Notebook: a nanobody against a BTB domain-containing protein from Pristionchus fissidentatus

The target was a BTB domain-containing protein from Pristionchus fissidentatus; the chain used may be one domain of it. BTB domains commonly mediate contacts between proteins. Nothing here was measured at the bench: the structures and the effects on binding are all computed.

Target sequence: MFYGDFQEKGKEEIELKDVSHEEFIELLYVIYPSYRPISMYTYRFIADLADRFQMKYAMDRVEEYLTRAWAVNTMQKLVVADEFRLDVLKMHCLQKYTSLKEIKALESLPEFKAFSHETKSAFCLRLLELIE

Starting nanobody: QVQLQESGGGLVQAGGSLRLSCAASAATFSDLNMGWYRQAPGKERAAAAAALRDGGIRAADSVKGRFTISRDNAKNTVYLQMNSLKPEDTAVYYCAAESDLYGFREYWGQGTQVTVSS

In silico complex, binder last:
Amino acid sequence: MFYGDFQEKGKEEIELKDVSHEEFIELLYVIYPSYRPISMYTYRFIADLADRFQMKYAMDRVEEYLTRAWAVNTMQKLVVADEFRLDVLKMHCLQKYTSLKEIKALESLPEFKAFSHETKSAFCLRLLELIE
Amino acid sequence: QVQLQESGGGLVQAGGSLRLSCAASAATFSDLNMGWYRQAPGKERAAAAAALRDGGIRAADSVKGRFTISRDNAKNTVYLQMNSLKPEDTAVYYCAAESDLYGFREYWGQGTQVTVSS
Repeated sequence: MFYGDFQEKGKEEIELKDVSHEEFIELLYVIYPSYRPISMYTYRFIADLADRFQMKYAMDRVEEYLTRAWAVNTMQKLVVADEFRLDVLKMHCLQKYTSLKEIKALESLPEFKAFSHETKSAFCLRLLELIE
Repeated sequence: QVQLQESGGGLVQAGGSLRLSCAASAATFSDLNMGWYRQAPGKERAAAAAALRDGGIRAADSVKGRFTISRDNAKNTVYLQMNSLKPEDTAVYYCAAESDLYGFREYWGQGTQVTVSS
């Protein structure tokens, strides 16, 4: 790995902006919990950045936002929960499926087919809960 | 397939009222989250109010107490009652729908202009 060159050139040309990235990260740690709320327009890229930079605190805020967000539909929340392994959000979303018919309708959807084994297993458990 | 048709926009004096309607053609209207969004000149489209499929009602802070959303599942229609209108409420208002459980697909009306004069 080299950032060895402090130049604007380099593999992570982004590294020419490393100072600005570090400043950006410092800003996030100082102001994120108190300054800029997550919204329906920002949660996706914040989740991507939080995952990329391993920012657990930011990812926890994304999960909290999505658990209460009325402007984001359940399937969109599930995709994020599956991708980033957000178990609290995933369980919250599974409760929105309240009949066998609703879960069976997932079978043909590309998003469902792309879900991890863990998420598909969670749906199976939800199905068992509804068999009464 | 969902088709949305707004009506009720127009010019109104500050302090006045308007009622927007959105008729939806959908086989399962009651399974949709319905909402009104607005876009003022030079700004991003923003949610104003939502009537969720589970019965939940939501409104943006900027319109709480002044705007009331309601839905009539028997008529496949959602309404936005807009009271105490301010010039800042001037925008194109869009009816929107989405499936909560199944989709990344949003359905939008053509929009209706609301203009609030001082």

Residues are numbered sequentially along each chain, not by an antibody scheme. In the starting model, CDR3 did most of the work. D100 hydrogen-bonded to T74 of the target, through side chain and backbone, and its backbone also paired with M75. L101 lay against T74, K96, Y97 and E102, and its backbone bonded to Y97. Y102 covered E102, A105, L106 and L109 and hydrogen-bonded to the backbone of E102. F104 sat among M75, Q76, V79 and E111, while E98 rested on N73. In CDR2, R53 formed a salt bridge with the target's E102, and A50 and R58 leaned on W70. From the framework, A47 also met W70, and R45 made a backbone hydrogen bond to Y41. This design was the first incumbent.

Round 1. The swaps were S99Q, L101K and Y102T, all in CDR3. S99 had only grazed the target's N73; L101 and Y102 were the two large contacts around Y97 and E102. Introducing the trio into the binder was predicted to decrease its affinity for the target by a wide margin, and the incumbent stayed. The model gave no trustworthy placement, so no new contacts could be read. Trading two greasy side chains for a charged and a small polar one probably hurt, though the shares cannot be separated.

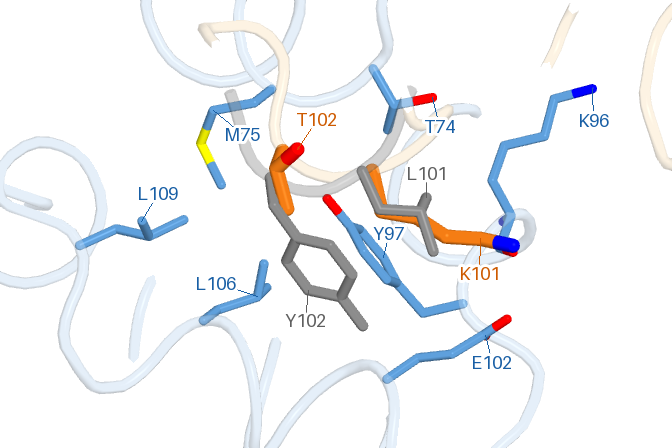
Close-up of L101K and Y102T near the target's T74, M75, K96, Y97, E102, L106 and L109, with old side chains gray, new ones orange and target residues blue. Throughout, dashed lines are the polar contacts of just the one model drawn; the discussion ignores those that don't recur across predictions.

Round 2. S99A, Y102R and G103S went in together. Y102 had its broad contact over E102, A105, L106 and L109; S99 and G103 only brushed N73, with G103 also near M75. The likely effect of the three swaps, by prediction, was that binding got much weaker. The incumbent was kept. No reliable pose came back; the loss of the aromatic ring at 102 is a plausible cause, but not an isolated one.

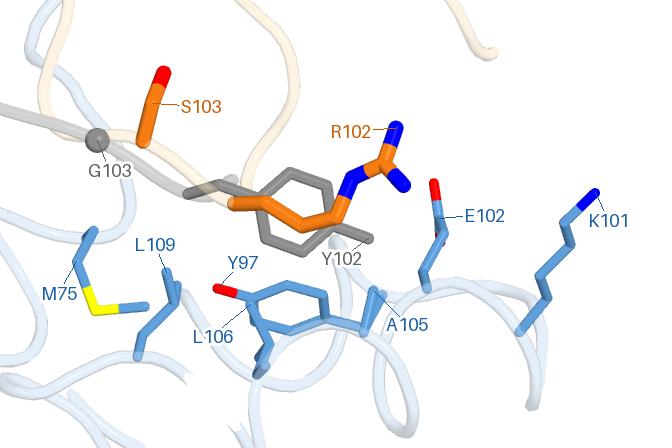
Close-up of Y102R and G103S, with the target's M75, Y97, K101, E102, A105, L106 and L109.

Round 3. S99A was made alone. The serine, near the start of the CDR3 contact stretch, had little more than a passing touch on the target's N73. The predicted outcome of S99A was a loss of binding to the target, plain rather than large, and the incumbent stood. The variant's pose was too uncertain to show new contacts, and the slight old contact did not explain the drop.

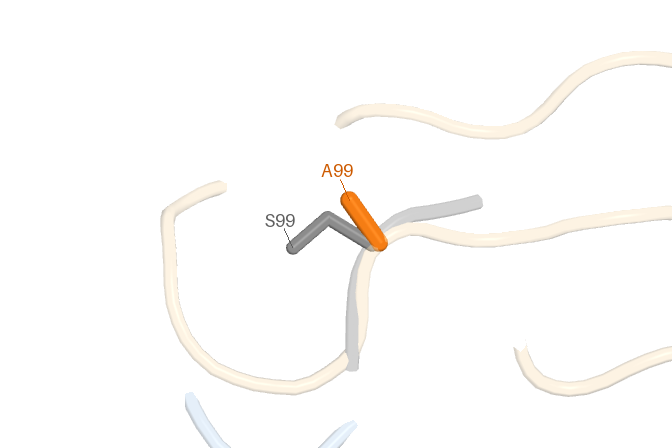
Close-up of S99A, with no target residue near enough to be drawn.

Round 4. D54T in CDR2 was paired with F104G in CDR3. D54 had sat at the edge of the interface near the target's K96; F104 had filled the space between M75, Q76, V79 and E111. Introducing both into the binder was predicted to decrease its affinity for the target greatly, so neither was carried forward. The new arrangement was not dependable. Glycine has no side chain to replace the ring, which probably mattered, though D54T may have contributed.

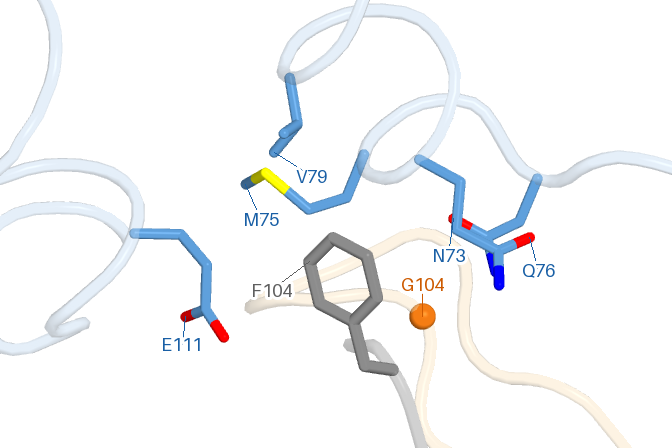
Close-up of F104G laid onto the earlier design's pose, with the target's N73, M75, Q76, V79 and E111.

Round 5. D54N and G103D came together. D54 again offered its light contact with K96, and G103 its light contacts with N73 and M75. The likely effect of the pair was that binding got far weaker in the model, and the incumbent remained. No settled pose emerged. Asparagine removed a negative charge close to the target's lysine, which may have been part of the trouble; G103D could equally have been at fault.

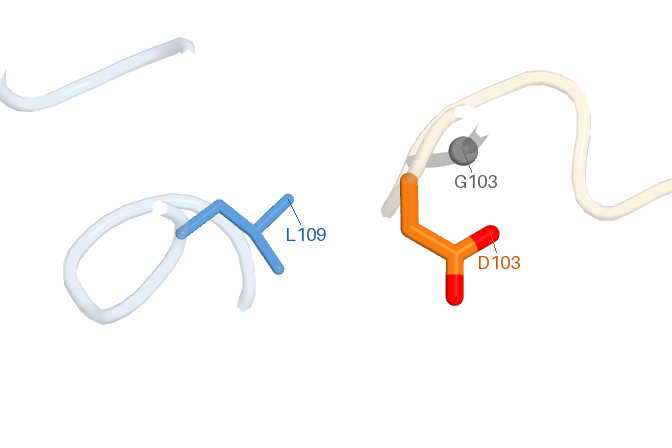
Close-up of G103D, with the target's L109.

Round 6. S99G, L101Y and Y102F were the swaps. S99 barely met N73, L101 packed around Y97, and Y102 combined a wide contact with a hydrogen bond to the backbone of E102. The computed outcome was a large loss of binding to the target, and all three were dropped. The model could not place the variant with confidence. Phenylalanine keeps the ring but lacks the hydroxyl needed for that hydrogen bond, a likely contributor among three changes.

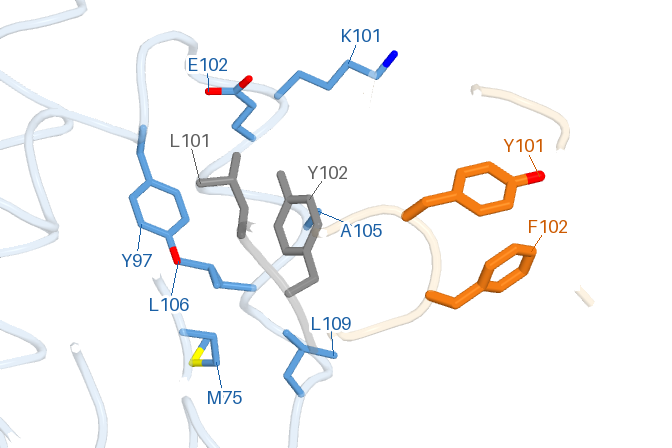
Close-up of L101Y and Y102F laid onto the earlier design's pose, with the target's M75, Y97, K101, E102, A105, L106 and L109.

Round 7. D100Y and L101N changed neighbors in the middle of CDR3. D100 had held T74 and M75 through hydrogen bonds, and L101 had covered T74, K96, Y97 and E102. Introducing this pair was predicted to decrease the binder's affinity for the target severely; the incumbent stayed. Its contacts could not be read reliably. The pair gave up both the acid that bonded to T74 and a greasy contact, so a loss was unsurprising, but undivided.

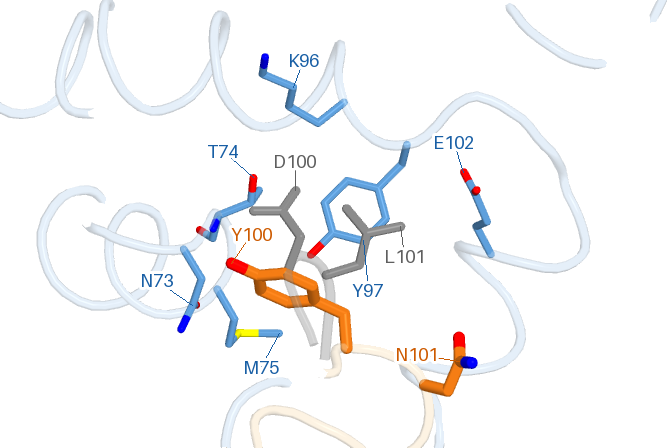
Close-up of D100Y and L101N laid onto the earlier design's pose, with the target's N73, T74, M75, K96, Y97 and E102.

Round 8. D54Y was tried by itself. The CDR2 aspartate had made only a light contact with the target's K96. The likely effect of D54Y, as modelled, was that binding got much weaker, and D54 was retained. No dependable pose was available. Tyrosine is bulky and carries no negative charge to complement the lysine, either of which might account for the result.

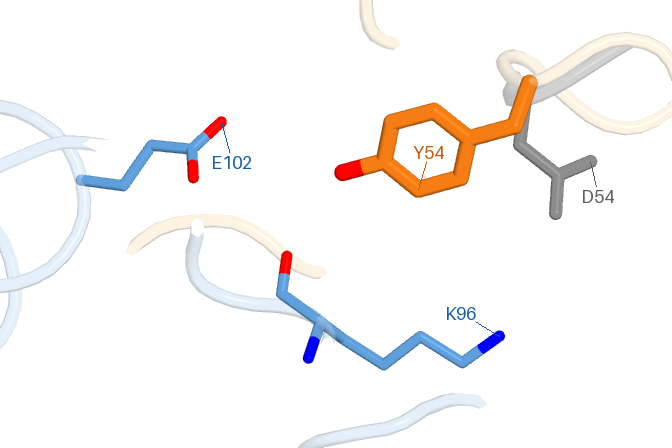
Close-up of D54Y laid onto the earlier design's pose, with the target's K96 and E102.

Round 9. R53W, R58Y and D100Y spanned CDR2 and CDR3. R53 had its salt bridge with the target's E102, R58 lay on W70, and D100 bonded to T74 and M75. The predicted outcome of the three was a heavy loss of binding to the target, leaving the incumbent in place. The model found no convincing pose. Tryptophan cannot form a salt bridge, which probably cost something, but no swap was tested separately.

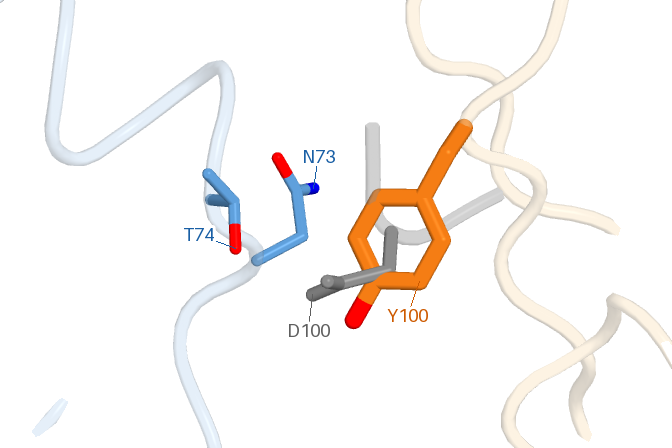
Close-up of D100Y laid onto the earlier design's pose, with the target's N73 and T74.

Round 10. L101I was a single, conservative swap. The leucine had packed on T74, K96, Y97 and E102 of the target, with its backbone bonded to Y97. Introducing L101I into the binder was predicted to decrease its affinity for the target by a large amount, and the leucine was kept. No new contacts could be trusted. Both residues are greasy and equal in size, so the different branching of the side chain is the likeliest reason.

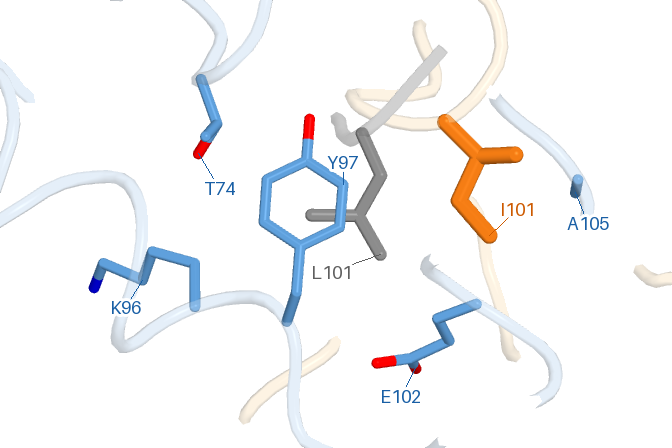
Close-up of L101I laid onto the earlier design's pose, with the target's T74, K96, Y97, E102 and A105.

Round 11. F104Y added one hydroxyl to the CDR3 phenylalanine, which had packed on the target's M75, Q76, V79 and E111. The likely effect of F104Y was predicted to be much weaker binding, and the incumbent held. The variant's placement was unreliable. The extra polar group may have sat poorly beside the greasy M75 and V79.

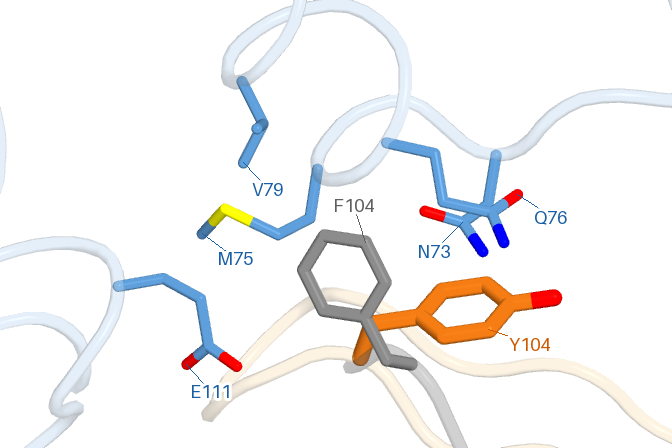
Close-up of F104Y laid onto the earlier design's pose, with the target's N73, M75, Q76, V79 and E111.

Round 12. A50I in CDR2 was joined by E106N late in CDR3. A50 had made a small contact with the target's W70; E106 had no steady partner. The predicted outcome of the pair was a clear gain in binding to the target, and both swaps entered the incumbent. The pose shifted: I50 still packed on W70, and N106 now lay against F2. A larger greasy side chain against the tryptophan may have helped, but E106N was not separated from it.

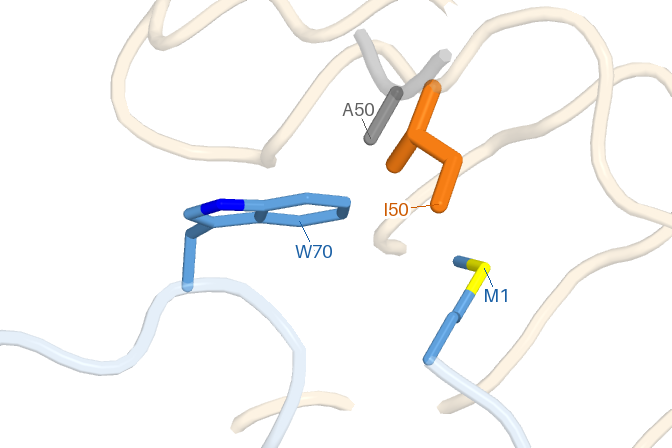
Close-up of A50I, with the target's M1 and W70.

Round 13. I50K, S99N and F104L were made on the new incumbent. I50 had packed on the target's W70, S99 had grazed N73, and F104 had packed on M75, Q76, V79 and E111. Introducing all three was predicted to increase the binder's affinity for the target greatly, and all were carried forward. The pose moved again. K50 kept W70 and added hydrogen bonds to the backbone of W70 and A71; L104 packed on M75 and E111, with a backbone hydrogen bond to Q76; N99 still only grazed N73. Framework residues Y37, E44 and A47 picked up M40, Y41 and W70, while L52 lost W70 and E98 lost a hydrogen bond to N73. The lysine's new bonds probably helped, though the credit is shared.

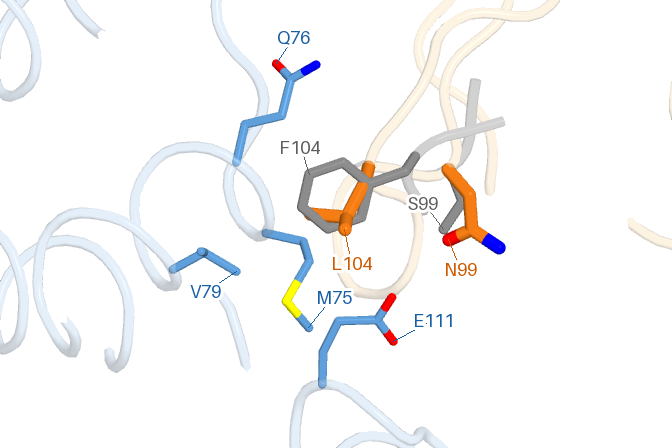
Close-up of F104L and S99N, with the target's M75, Q76, V79 and E111.

Round 14. E98D shortened an acidic side chain at the start of the CDR3 contacts, where E98 had packed on the target's N73. The likely effect of E98D was predicted to be stronger binding, a clear improvement, and it joined the incumbent. D98 both packed on N73 and hydrogen-bonded to it. L104 gained contact with Q76, and N106 a hydrogen bond to Q76, while D100 lost its packing on T74 but not its hydrogen bonds there. The shorter acid probably suited N73 better.

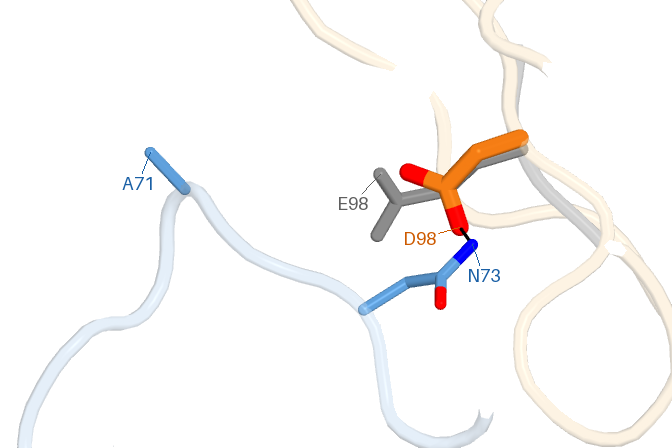
Close-up of E98D, with the target's A71 and N73.

Round 15. L101P was made alone. The leucine still packed on T74, K96, Y97 and E102 of the target and held Y97 through its backbone. The predicted outcome of L101P was a large loss of binding to the target, so the incumbent kept its leucine. P101 retained T74, Y97 and the backbone bond, but not K96 or E102. Elsewhere, K50 lost its bonds to the backbone of W70 and A71, and R53 lost one to the backbone of K96. D100 gained packing on N73. Proline's smaller, more rigid side chain probably fitted less well.

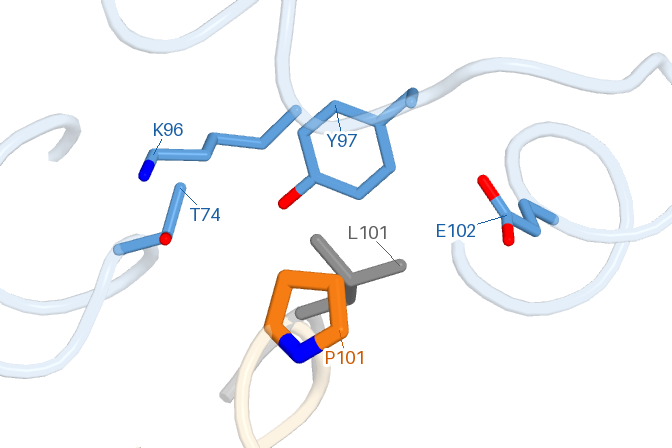
Close-up of L101P, with the target's T74, K96, Y97 and E102.

Round 16. R53H, Y102T and G103L went in together. R53 had bonded to the backbone of the target's K96 and bridged to E102; Y102 had its wide contact around E102; G103 had a backbone hydrogen bond to N73. Introducing them was predicted to decrease the binder's affinity for the target sharply, and none was kept. H53 had no steady partner, T102 reached only L109, and L103 merely preserved the bond to N73. D100 gained packing on N73 and T74, but K50, D98 and N106 each lost a hydrogen bond. The smaller threonine plausibly explained part of the loss.

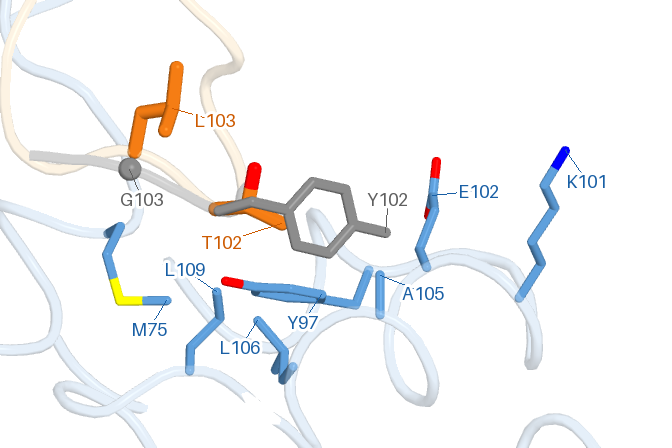
Close-up of Y102T and G103L, with the target's M75, Y97, K101, E102, A105, L106 and L109.

The best design overall was the one from round 14, predicted to bind far better than the start. It carried A50K, E98D, S99N, F104L and E106N, and its modelled interface was confident.

Final nanobody: QVQLQESGGGLVQAGGSLRLSCAASAATFSDLNMGWYRQAPGKERAAAAKALRDGGIRAADSVKGRFTISRDNAKNTVYLQMNSLKPEDTAVYYCAADNDLYGLRNYWGQGTQVTVSS

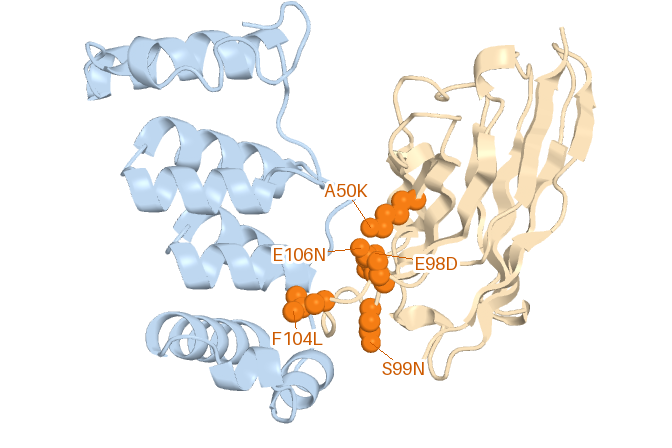
The whole final complex, with the target pale blue, the binder pale orange and the side chains that differ from the start as orange spheres.

What this target wants from a binder, as far as the predictions go, is a well-fitted CDR3 supported by a polar CDR2. Position 101 favored leucine: isoleucine and proline each failed alone in the model, and lysine, tyrosine and asparagine failed in company. Position 102 favored tyrosine, whose ring covers E102 to L109 and whose side chain bonds to the backbone of E102, though every replacement there came with other swaps. Position 104 called for a greasy side chain near M75 and V79. Leucine appeared in a much improved combination; tyrosine failed alone, and glycine failed alongside D54T.

An acid at 98 suited N73, with aspartate favored over glutamate. D100 was best left to bond with T74, although its replacement was never tested alone. In CDR2, lysine at 50 could pack on W70 and bond to the backbone there, while arginine at 53 could pair with the acidic E102; both readings come from combined swaps. D54 looked worth keeping near K96, since tyrosine alone was predicted to be much worse. At 99, alanine alone was unfavorable, and asparagine was accepted only as part of a group. Asparagine at 106 could bond to Q76, but its own contribution was not isolated. The predictions advise against reshaping L101, shrinking Y102, or adding a hydroxyl to a phenylalanine at 104.